User: The target is an HD domain-containing protein from Bacillota: MNIKQAISYAARKHDGQKRKVDDVPYISHPFQVGMLLLQHGHKEEVVIAGLLHDVVEDTDGTLDEIEAMFGKEVASLVSYASEPDKSLSWEERKKHTIETIKTASVGAKLVVCADKIDNLSSLLQNEKELGESMWDSFKRDKSAQQWYYSNIYRSLTFGLKENEHPKLFDDFKKMLDIFV
The starting binder is a nanobody, numbered sequentially: QVQLQESGGGTVQPGGSLKLSCSAAPEDISIIRSVGWFRQAPGQEREFVAGIMLFGGGTYYADSVKGRFTISRDNAMNAVYLQMNSVKAEDTAVYYCAAGFFFLLQMRESDVFYWGQGTQVTVSS

Folding the sequences together gives this model.
Amino acid sequence: MNIKQAISYAARKHDGQKRKVDDVPYISHPFQVGMLLLQHGHKEEVVIAGLLHDVVEDTDGTLDEIEAMFGKEVASLVSYASEPDKSLSWEERKKHTIETIKTASVGAKLVVCADKIDNLSSLLQNEKELGESMWDSFKRDKSAQQWYYSNIYRSLTFGLKENEHPKLFDDFKKMLDIFV
Amino acid sequence: QVQLQESGGGTVQPGGSLKLSCSAAPEDISIIRSVGWFRQAPGQEREFVAGIMLFGGGTYYADSVKGRFTISRDNAMNAVYLQMNSVKAEDTAVYYCAAGFFFLLQMRESDVFYWGQGTQVTVSS
Repeated sequence: MNIKQAISYAARKHDGQKRKVDDVPYISHPFQVGMLLLQHGHKEEVVIAGLLHDVVEDTDGTLDEIEAMFGKEVASLVSYASEPDKSLSWEERKKHTIETIKTASVGAKLVVCADKIDNLSSLLQNEKELGESMWDSFKRDKSAQQWYYSNIYRSLTFGLKENEHPKLFDDFKKMLDIFV
Repeated sequence: QVQLQESGGGTVQPGGSLKLSCSAAPEDISIIRSVGWFRQAPGQEREFVAGIMLFGGGTYYADSVKGRFTISRDNAMNAVYLQMNSVKAEDTAVYYCAAGFFFLLQMRESDVFYWGQGTQVTVSS
């Protein structure tokens, strides 16, 4: 189990995929997520889970493959990043995610937080570059996204005193304050 | 909201040295991943000069300044510096501190989220 193997696996699985708005290779997102977690000094399993967090949801990769390659802890963290049935409405899927995060392990919350920081960074940068037309690529408007990101923060910090917040959660709050 | 503040600009003779400084307010810049310097001479487009990634400390330089300029950071001061040595007339420009949310060494203008207000450097003989 090592970070090099996780990078190679994620890069192969996401090959040919592009980000929604700016058409950048999708793998750039997992790399930023992993680097954020590494920058904040989180343990290797959390960093690897960040690198792999979309493999099951967005590729033909499986939790069994991830468990075999990276162990049960990594597979568990990745499984937590997956959304429920995609036939559900956007609102139902996001409400489910918001509720699930409240009781997630600290490791799973860290992966989600890093994911949202990178997604929010991209949203902010793309809106700055493209203006309001950037939102034409989304099924829901900016205010729906603000609702979602605000509730993610509430779920991340649920049951935690302010002095118990990982530094990464404070970083997300600063990004969120720019967005809302 | 992060605000970038440059200092250290001024007039310098060809071959001389100058040190530019960039700091942020509020002082906690934890959401910034990359910092760079751009410059704009009169009648020209703004161009990348140097960049530093705040994680790992990697640096990158435009060819026109390589070997003469050094970008560095002071973690204790939350400041980034541009040491300009062996300056030339073509280094005359307004120098802008630039910051972004991504782990990058060579920033494009489209990667910049926060710009400083700029500091004038004039190389005059």

Expert: All structures and binding changes here are computed predictions, not measurements.

User: How does the p.Ser110Ala + p.Val112Met candidate compare with the starting binder in affinity?

Expert: It is predicted to fall short, so the start remains the reference. Both CDR3 positions keep backbone hydrogen bonds to target Gln125, but 112 loses its bond to target Lys128. Binder Arg33 gains a salt bridge to target Asp171, while CDR2 loses contact with target Met35 and Leu38. Either swap could be responsible.

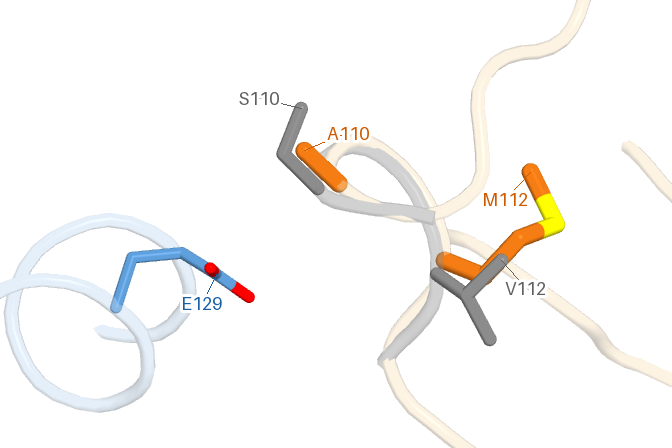
Swaps p.Ser110Ala + p.Val112Met near target Glu129, with old side chains gray, new ones orange and target residues blue. Throughout, dashed lines are the polar contacts of just the one model drawn; the text goes by what most predictions agree on, which may be fewer bonds.

User: Does p.Ile31Met + p.Phe103Asn make a better or worse binder?

Expert: A far worse one, by prediction, with no reliable placement on the target. In the reference, CDR1's Ile31 rests against target Asp171, Lys174 and Met175, and CDR3's Phe103 covers target Gln32, Met35, Leu36 and Gln39. Small, polar asparagine probably suits that partly greasy patch poorly, though neither swap is isolated.

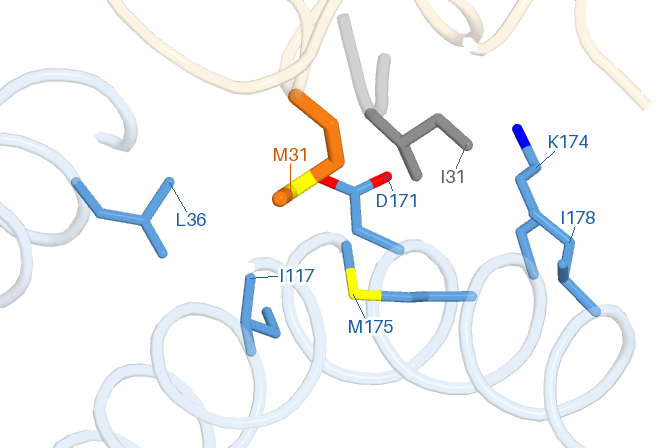
Swap p.Ile31Met beside target Asp171, Lys174 and Met175.

User: Does p.Arg33Tyr + p.Asp111Ser weaken or strengthen the association?

Expert: It weakens the predicted association greatly, leaving the binding position uncertain. CDR1's Arg33 had touched target Leu36 and hydrogen-bonded to Gln39, while CDR3's Asp111 only grazed target Gln125. A stiff ring may not replace arginine's flexible reach, but either swap could matter.

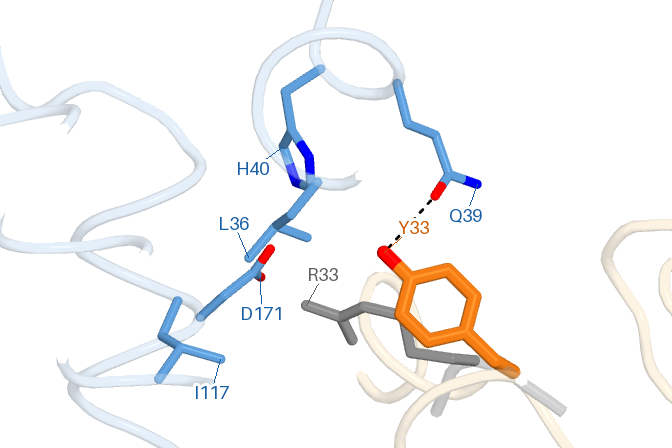
Swap p.Arg33Tyr near target Leu36 and Gln39.

User: How does p.Glu109His + p.Phe113Tyr compare with the reference?

Expert: It is predicted to outperform it, and becomes the reference. In CDR3, Tyr113 lies against target Leu124, Gln125 and Lys128, as phenylalanine did. Glu109 had brushed target Glu129, whereas His109 makes no lasting contact. Removing an acid near another acid may help, but the contacts cannot assign credit.

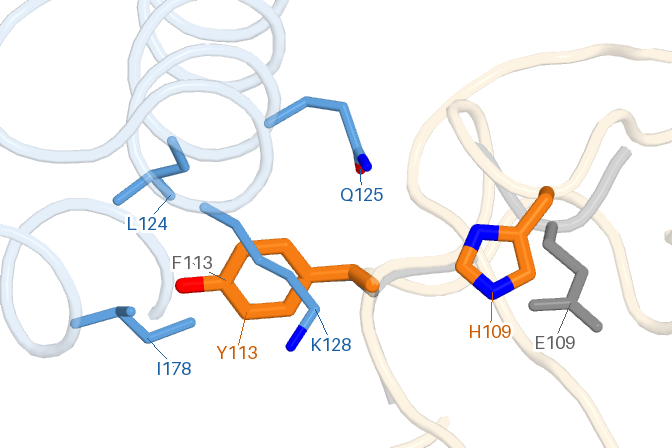
Swaps p.Glu109His + p.Phe113Tyr, with target Leu124, Gln125 and Lys128.

User: Is the binder better or worse with p.Phe102Lys?

Expert: Better, as modelled, and the swap carries forward. Like phenylalanine, this CDR3 lysine touches target Gln32, Ser121 and Ser122. It leaves target Gln125 but adds a salt bridge to Asp118 and a hydrogen bond to Ser122, which apparently outweigh the nearby positive charge of target Arg19. Backbone bonding to Gln125 shifts from binder positions 110 and 112 to Phe101.

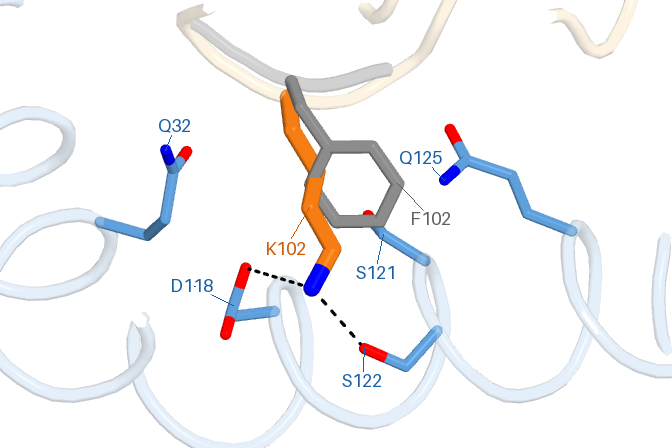
Swap p.Phe102Lys among target Asp118, Ser121 and Ser122.

User: Does p.Phe101Asn + p.Leu104Thr strengthen or weaken binding?

Expert: It sharply weakens predicted binding, and no dependable complex emerges. In CDR3, Phe101 had nestled against target Ser121, Leu124, Gln125 and Met175, while Leu104 only skimmed target Gln32. Losing the ring's hydrophobic contact is the likelier cause, though the swaps come together.

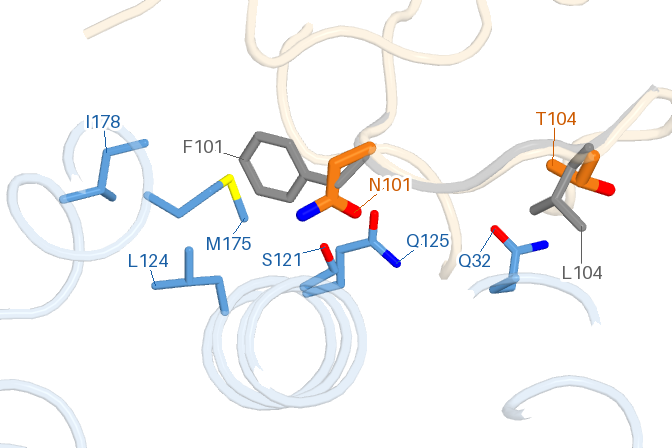
Swaps p.Phe101Asn + p.Leu104Thr, laid onto the reference pose near target Gln32, Leu124 and Met175.

User: Where does p.Met107Leu stand against the reference?

Expert: It matches it closely in predicted affinity and is not kept. Neither side chain at this CDR3 position stays in touch with the target, which probably explains the indifference.

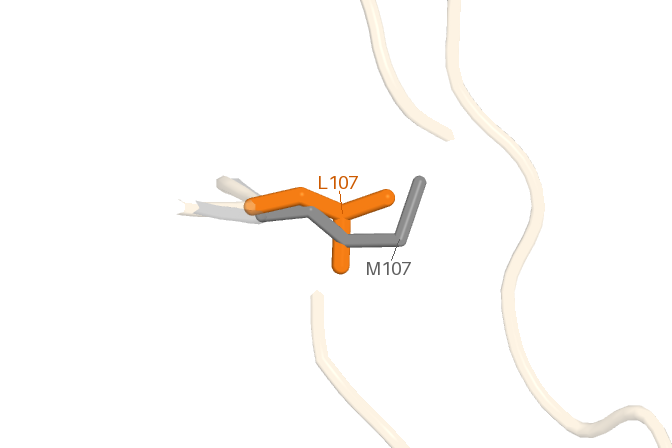
Swap p.Met107Leu, with no target residue close enough to draw.

User: Does p.Asp28Leu + p.Ser110Arg give a better or worse binder?

Expert: A better one, by prediction, and it is the new reference. CDR1's Asp28 gives up its salt bridge to target Lys174, and leucine makes no stable contact instead. Ser110 touched target Glu129, and Arg110 also reaches target Asp22 and hydrogen-bonds to Asn126. A long, positive side chain plausibly suits these acidic surroundings, though its contribution is not isolated.

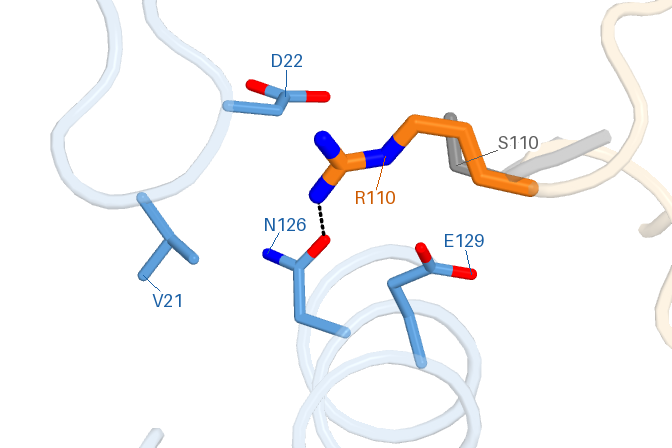
Swap p.Ser110Arg near target Asp22, Asn126 and Glu129.

User: What does p.Phe103Met + p.Arg110Ile do to the association?

Expert: It weakens it severely in the prediction, which finds no convincing arrangement. The binder loses both the ring against target Met35 and Leu36 and the positive charge near target Asp22 and Glu129. Either loss could contribute.

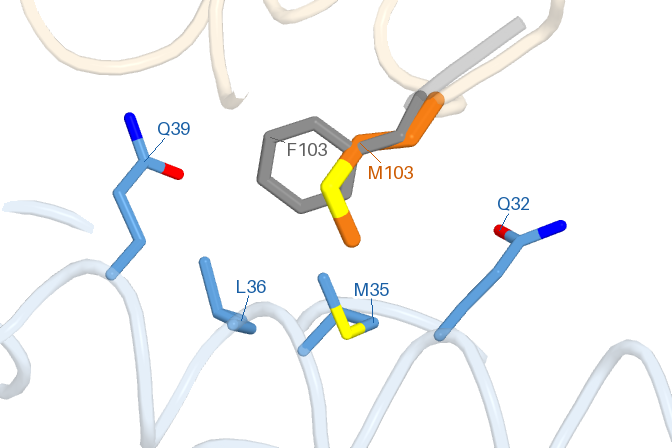
Swap p.Phe103Met beside target Gln32, Met35, Leu36 and Gln39.

User: How does the p.Tyr113Phe candidate compare?

Expert: Its predicted affinity is about the same, so Tyr113 stays. Both rings contact target Leu124, Gln125, Lys128 and Ile178, and Phe113 adds a backbone hydrogen bond to Lys128. The hydroxyl seems dispensable, hinting that p.Glu109His supplied the earlier gain, although the binder has changed since.

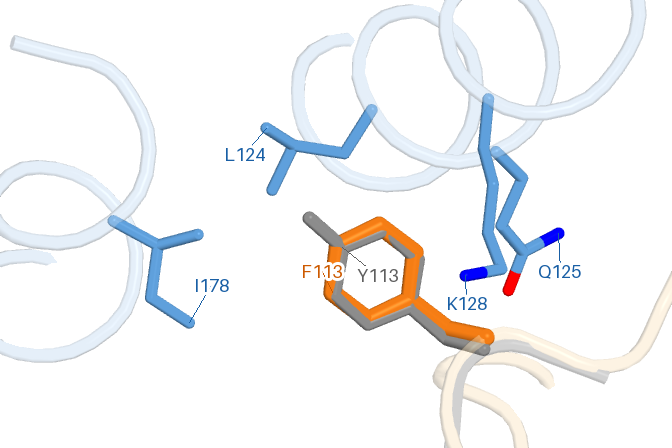
Swap p.Tyr113Phe against target Leu124, Lys128 and Ile178.

User: Is p.Ser30His + p.Phe55Tyr a better or worse binder?

Expert: Worse, as computed. CDR1's Ser30 hydrogen-bonds to target Asp171 and Lys174, whereas histidine merely leans on Lys174. In CDR2, Tyr55 keeps phenylalanine's contacts with target Leu38 and Gln39. The lost hydrogen bonds are the likelier explanation, but the added hydroxyl may also cost something.

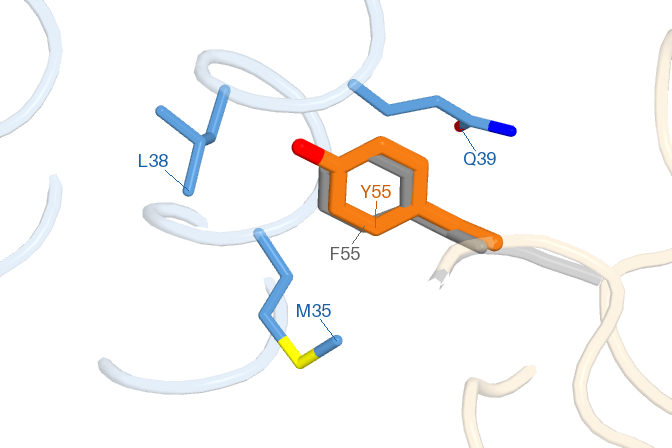
Swap p.Phe55Tyr near target Met35, Leu38 and Gln39.

User: Does p.Phe101Gln + p.Arg110Leu weaken or strengthen the association?

Expert: It weakens the modelled association greatly, with no trustworthy fit. Glutamine puts a polar amide where a ring met target Leu124 and Met175, and leucine lacks arginine's means of hydrogen-bonding to target Asn126. Their effects cannot be separated.

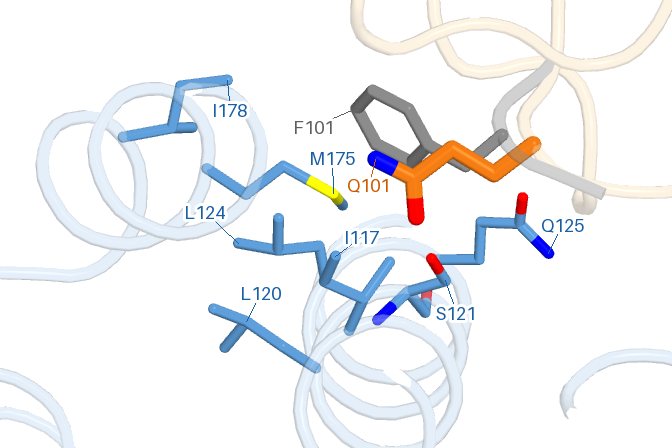
Swap p.Phe101Gln, laid onto the reference pose near target Leu124 and Met175.

User: How does p.Phe103Leu measure up to the reference?

Expert: It is predicted to fall far short. Leucine keeps only target Met35, losing Leu36, Gln39 and Gln32, including the backbone hydrogen bond. Elsewhere, binder Met53 leaves target Met35, binder Lys102 leaves target Ser121, and binder Arg108 loses its salt bridge to target Asp22. This lone swap suggests that hydrophobicity is not enough and a broad ring helps seat the binder.

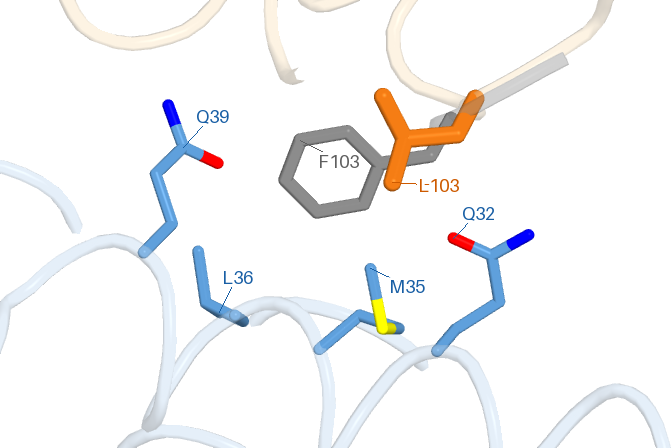
Swap p.Phe103Leu beside target Gln32, Met35, Leu36 and Gln39.

User: Does p.Lys102Phe make the binder better or worse?

Expert: Worse, by prediction. The ring regains target Gln125 but forfeits the salt bridge to Asp118 and hydrogen bond to Ser122. Backbone bonding to Gln125 moves from binder Phe101 back to positions 110 and 112, and binder Arg33 leaves target Leu36. Swaps in both directions thus favor lysine, probably for its polar bonds.

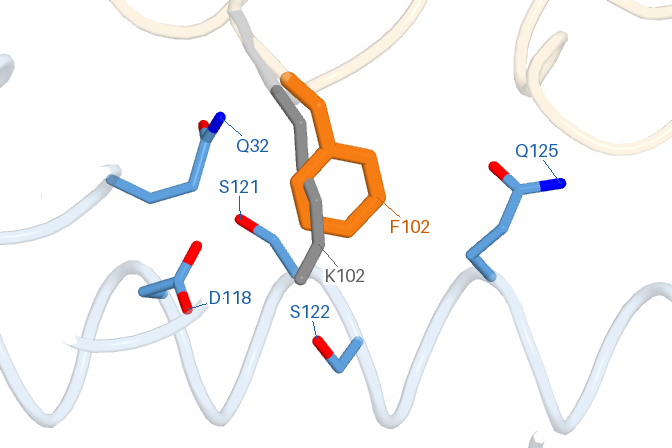
Swap p.Lys102Phe among target Asp118, Ser121 and Ser122.

User: Is the association stronger or weaker with p.Ser30Lys + p.Asp111Ser?

Expert: Much weaker, as predicted, and the binder's placement is unresolved. Lysine replaces a small hydrogen-bonding partner of target Asp171 and Lys174 and might be repelled by the latter. However, both candidates carrying p.Asp111Ser fare this badly, so binder Asp111 may matter more than its faint contact with target Gln125 suggests.

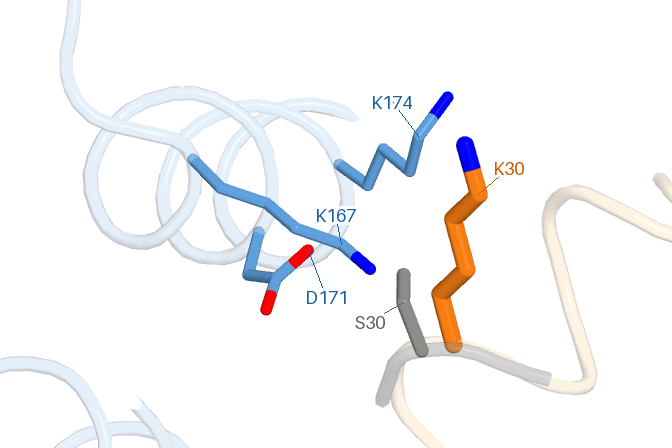
Swap p.Ser30Lys near target Lys167, Asp171 and Lys174.

User: How does p.Phe103Tyr + p.Arg110Ile compare in affinity?

Expert: It falls short in the prediction. Tyr103 keeps phenylalanine's contacts and adds a hydrogen bond to target Gln39. Ile110 touches target Asn126 and Glu129 but loses Asp22 and the hydrogen bond to Asn126, which may explain the decline. The drop is milder than with p.Phe103Met + p.Arg110Ile, again favoring a ring at 103.

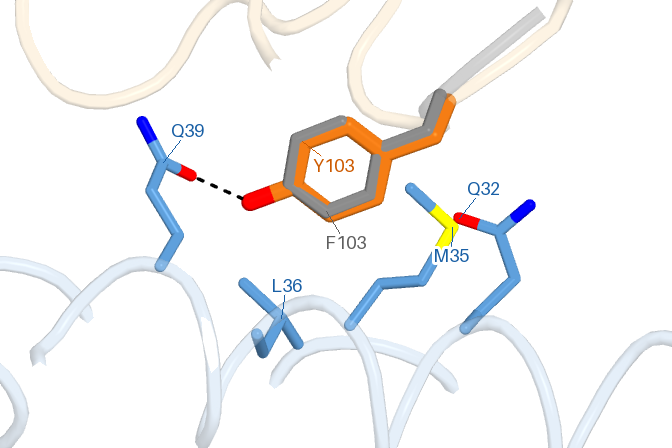
Swap p.Phe103Tyr beside target Gln32, Met35, Leu36 and Gln39.

User: Does p.Phe101Glu + p.Val112Leu yield a better or worse binder?

Expert: A far worse one, as modelled, without a credible binding position. Val112 only brushed target Lys128, while glutamate replaces the ring against target Leu124 and Met175 with a charge. Every polar replacement of Phe101 accompanies a large drop, though always with a second swap.

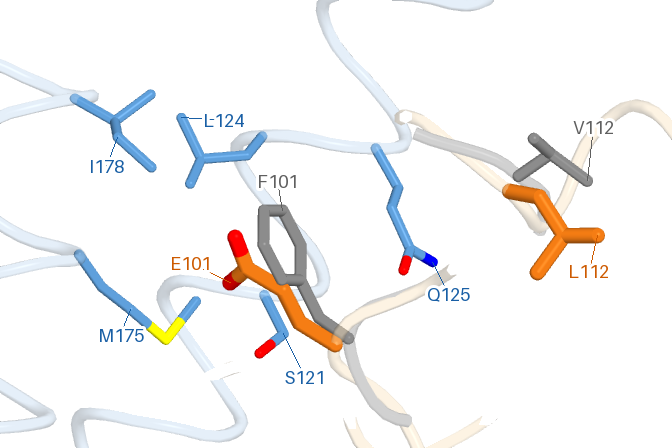
Swaps p.Phe101Glu + p.Val112Leu, laid onto the reference pose near target Leu124, Gln125 and Met175.

User: Does p.Tyr113Glu strengthen or weaken the association?

Expert: It greatly weakens the predicted association. Glutamate loses the ring's contacts with target Leu124, Gln125 and Ile178, making only a backbone hydrogen bond to Lys128. Binder Phe101 also parts from target Gln125, and binder Arg108 loses its salt bridge to target Asp22. This site appears to need a broad, nonpolar face.

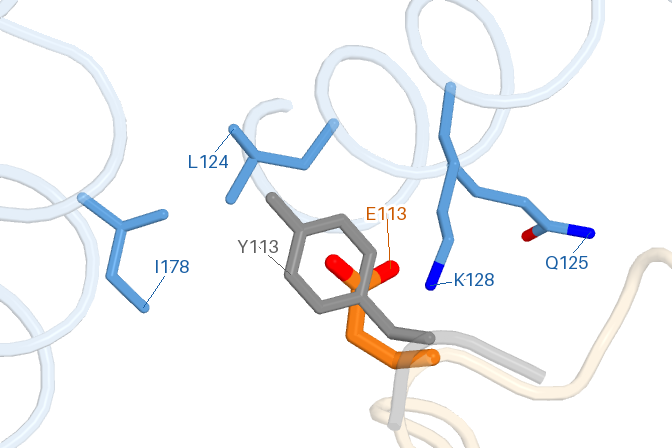
Swap p.Tyr113Glu near target Leu124, Lys128 and Ile178.

User: Which design is best overall?

Expert: The one carrying p.Asp28Leu + p.Phe102Lys + p.Glu109His + p.Ser110Arg + p.Phe113Tyr. It is predicted to bind far better than the start, with a confidently modelled interface.

Its sequence is: QVQLQESGGGTVQPGGSLKLSCSAAPELISIIRSVGWFRQAPGQEREFVAGIMLFGGGTYYADSVKGRFTISRDNAMNAVYLQMNSVKAEDTAVYYCAAGFKFLLQMRHRDVYYWGQGTQVTVSS

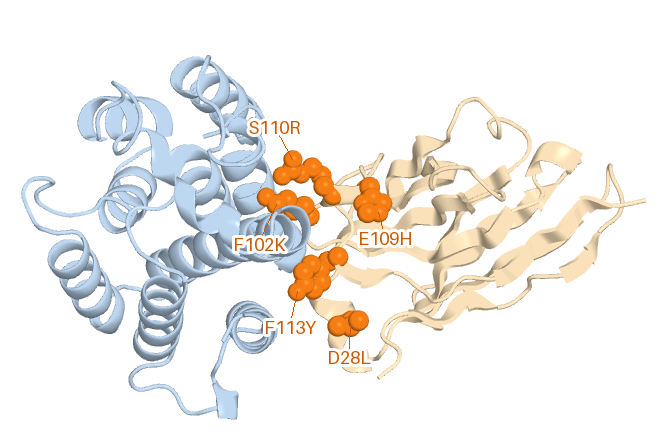
The final complex, with the target pale blue, the binder pale orange and side chains that differ from the start as orange spheres.

User: What does this target want from a binder?

Expert: The predictions favor aromatic CDR3 side chains against the target's helices: Phe103 on target Met35 and Leu36, tyrosine or phenylalanine at 113 on target Leu124 and Ile178, and probably Phe101 on target Leu124 and Met175.

They also favor positive charges facing target acids. The clearest case is binder Lys102 with target Asp118. Binder Arg108 with target Asp22, and binder Arg110 near Asp22 and Glu129, fit that pattern but are never tested alone.

In CDR1, a small hydrogen-bonding Ser30 appears to suit target Asp171 and Lys174. Binder Ile31, Arg33, Met53 and Phe55 supply supporting, largely nonpolar contacts, while position 107 tolerates leucine.

The predictions argue against losing the ring at binder position 103 or 113, or returning one to 102. On the weaker evidence of paired swaps, they also disfavor polar residues at 101, larger ones at 30, aliphatic ones at 110 and serine at 111.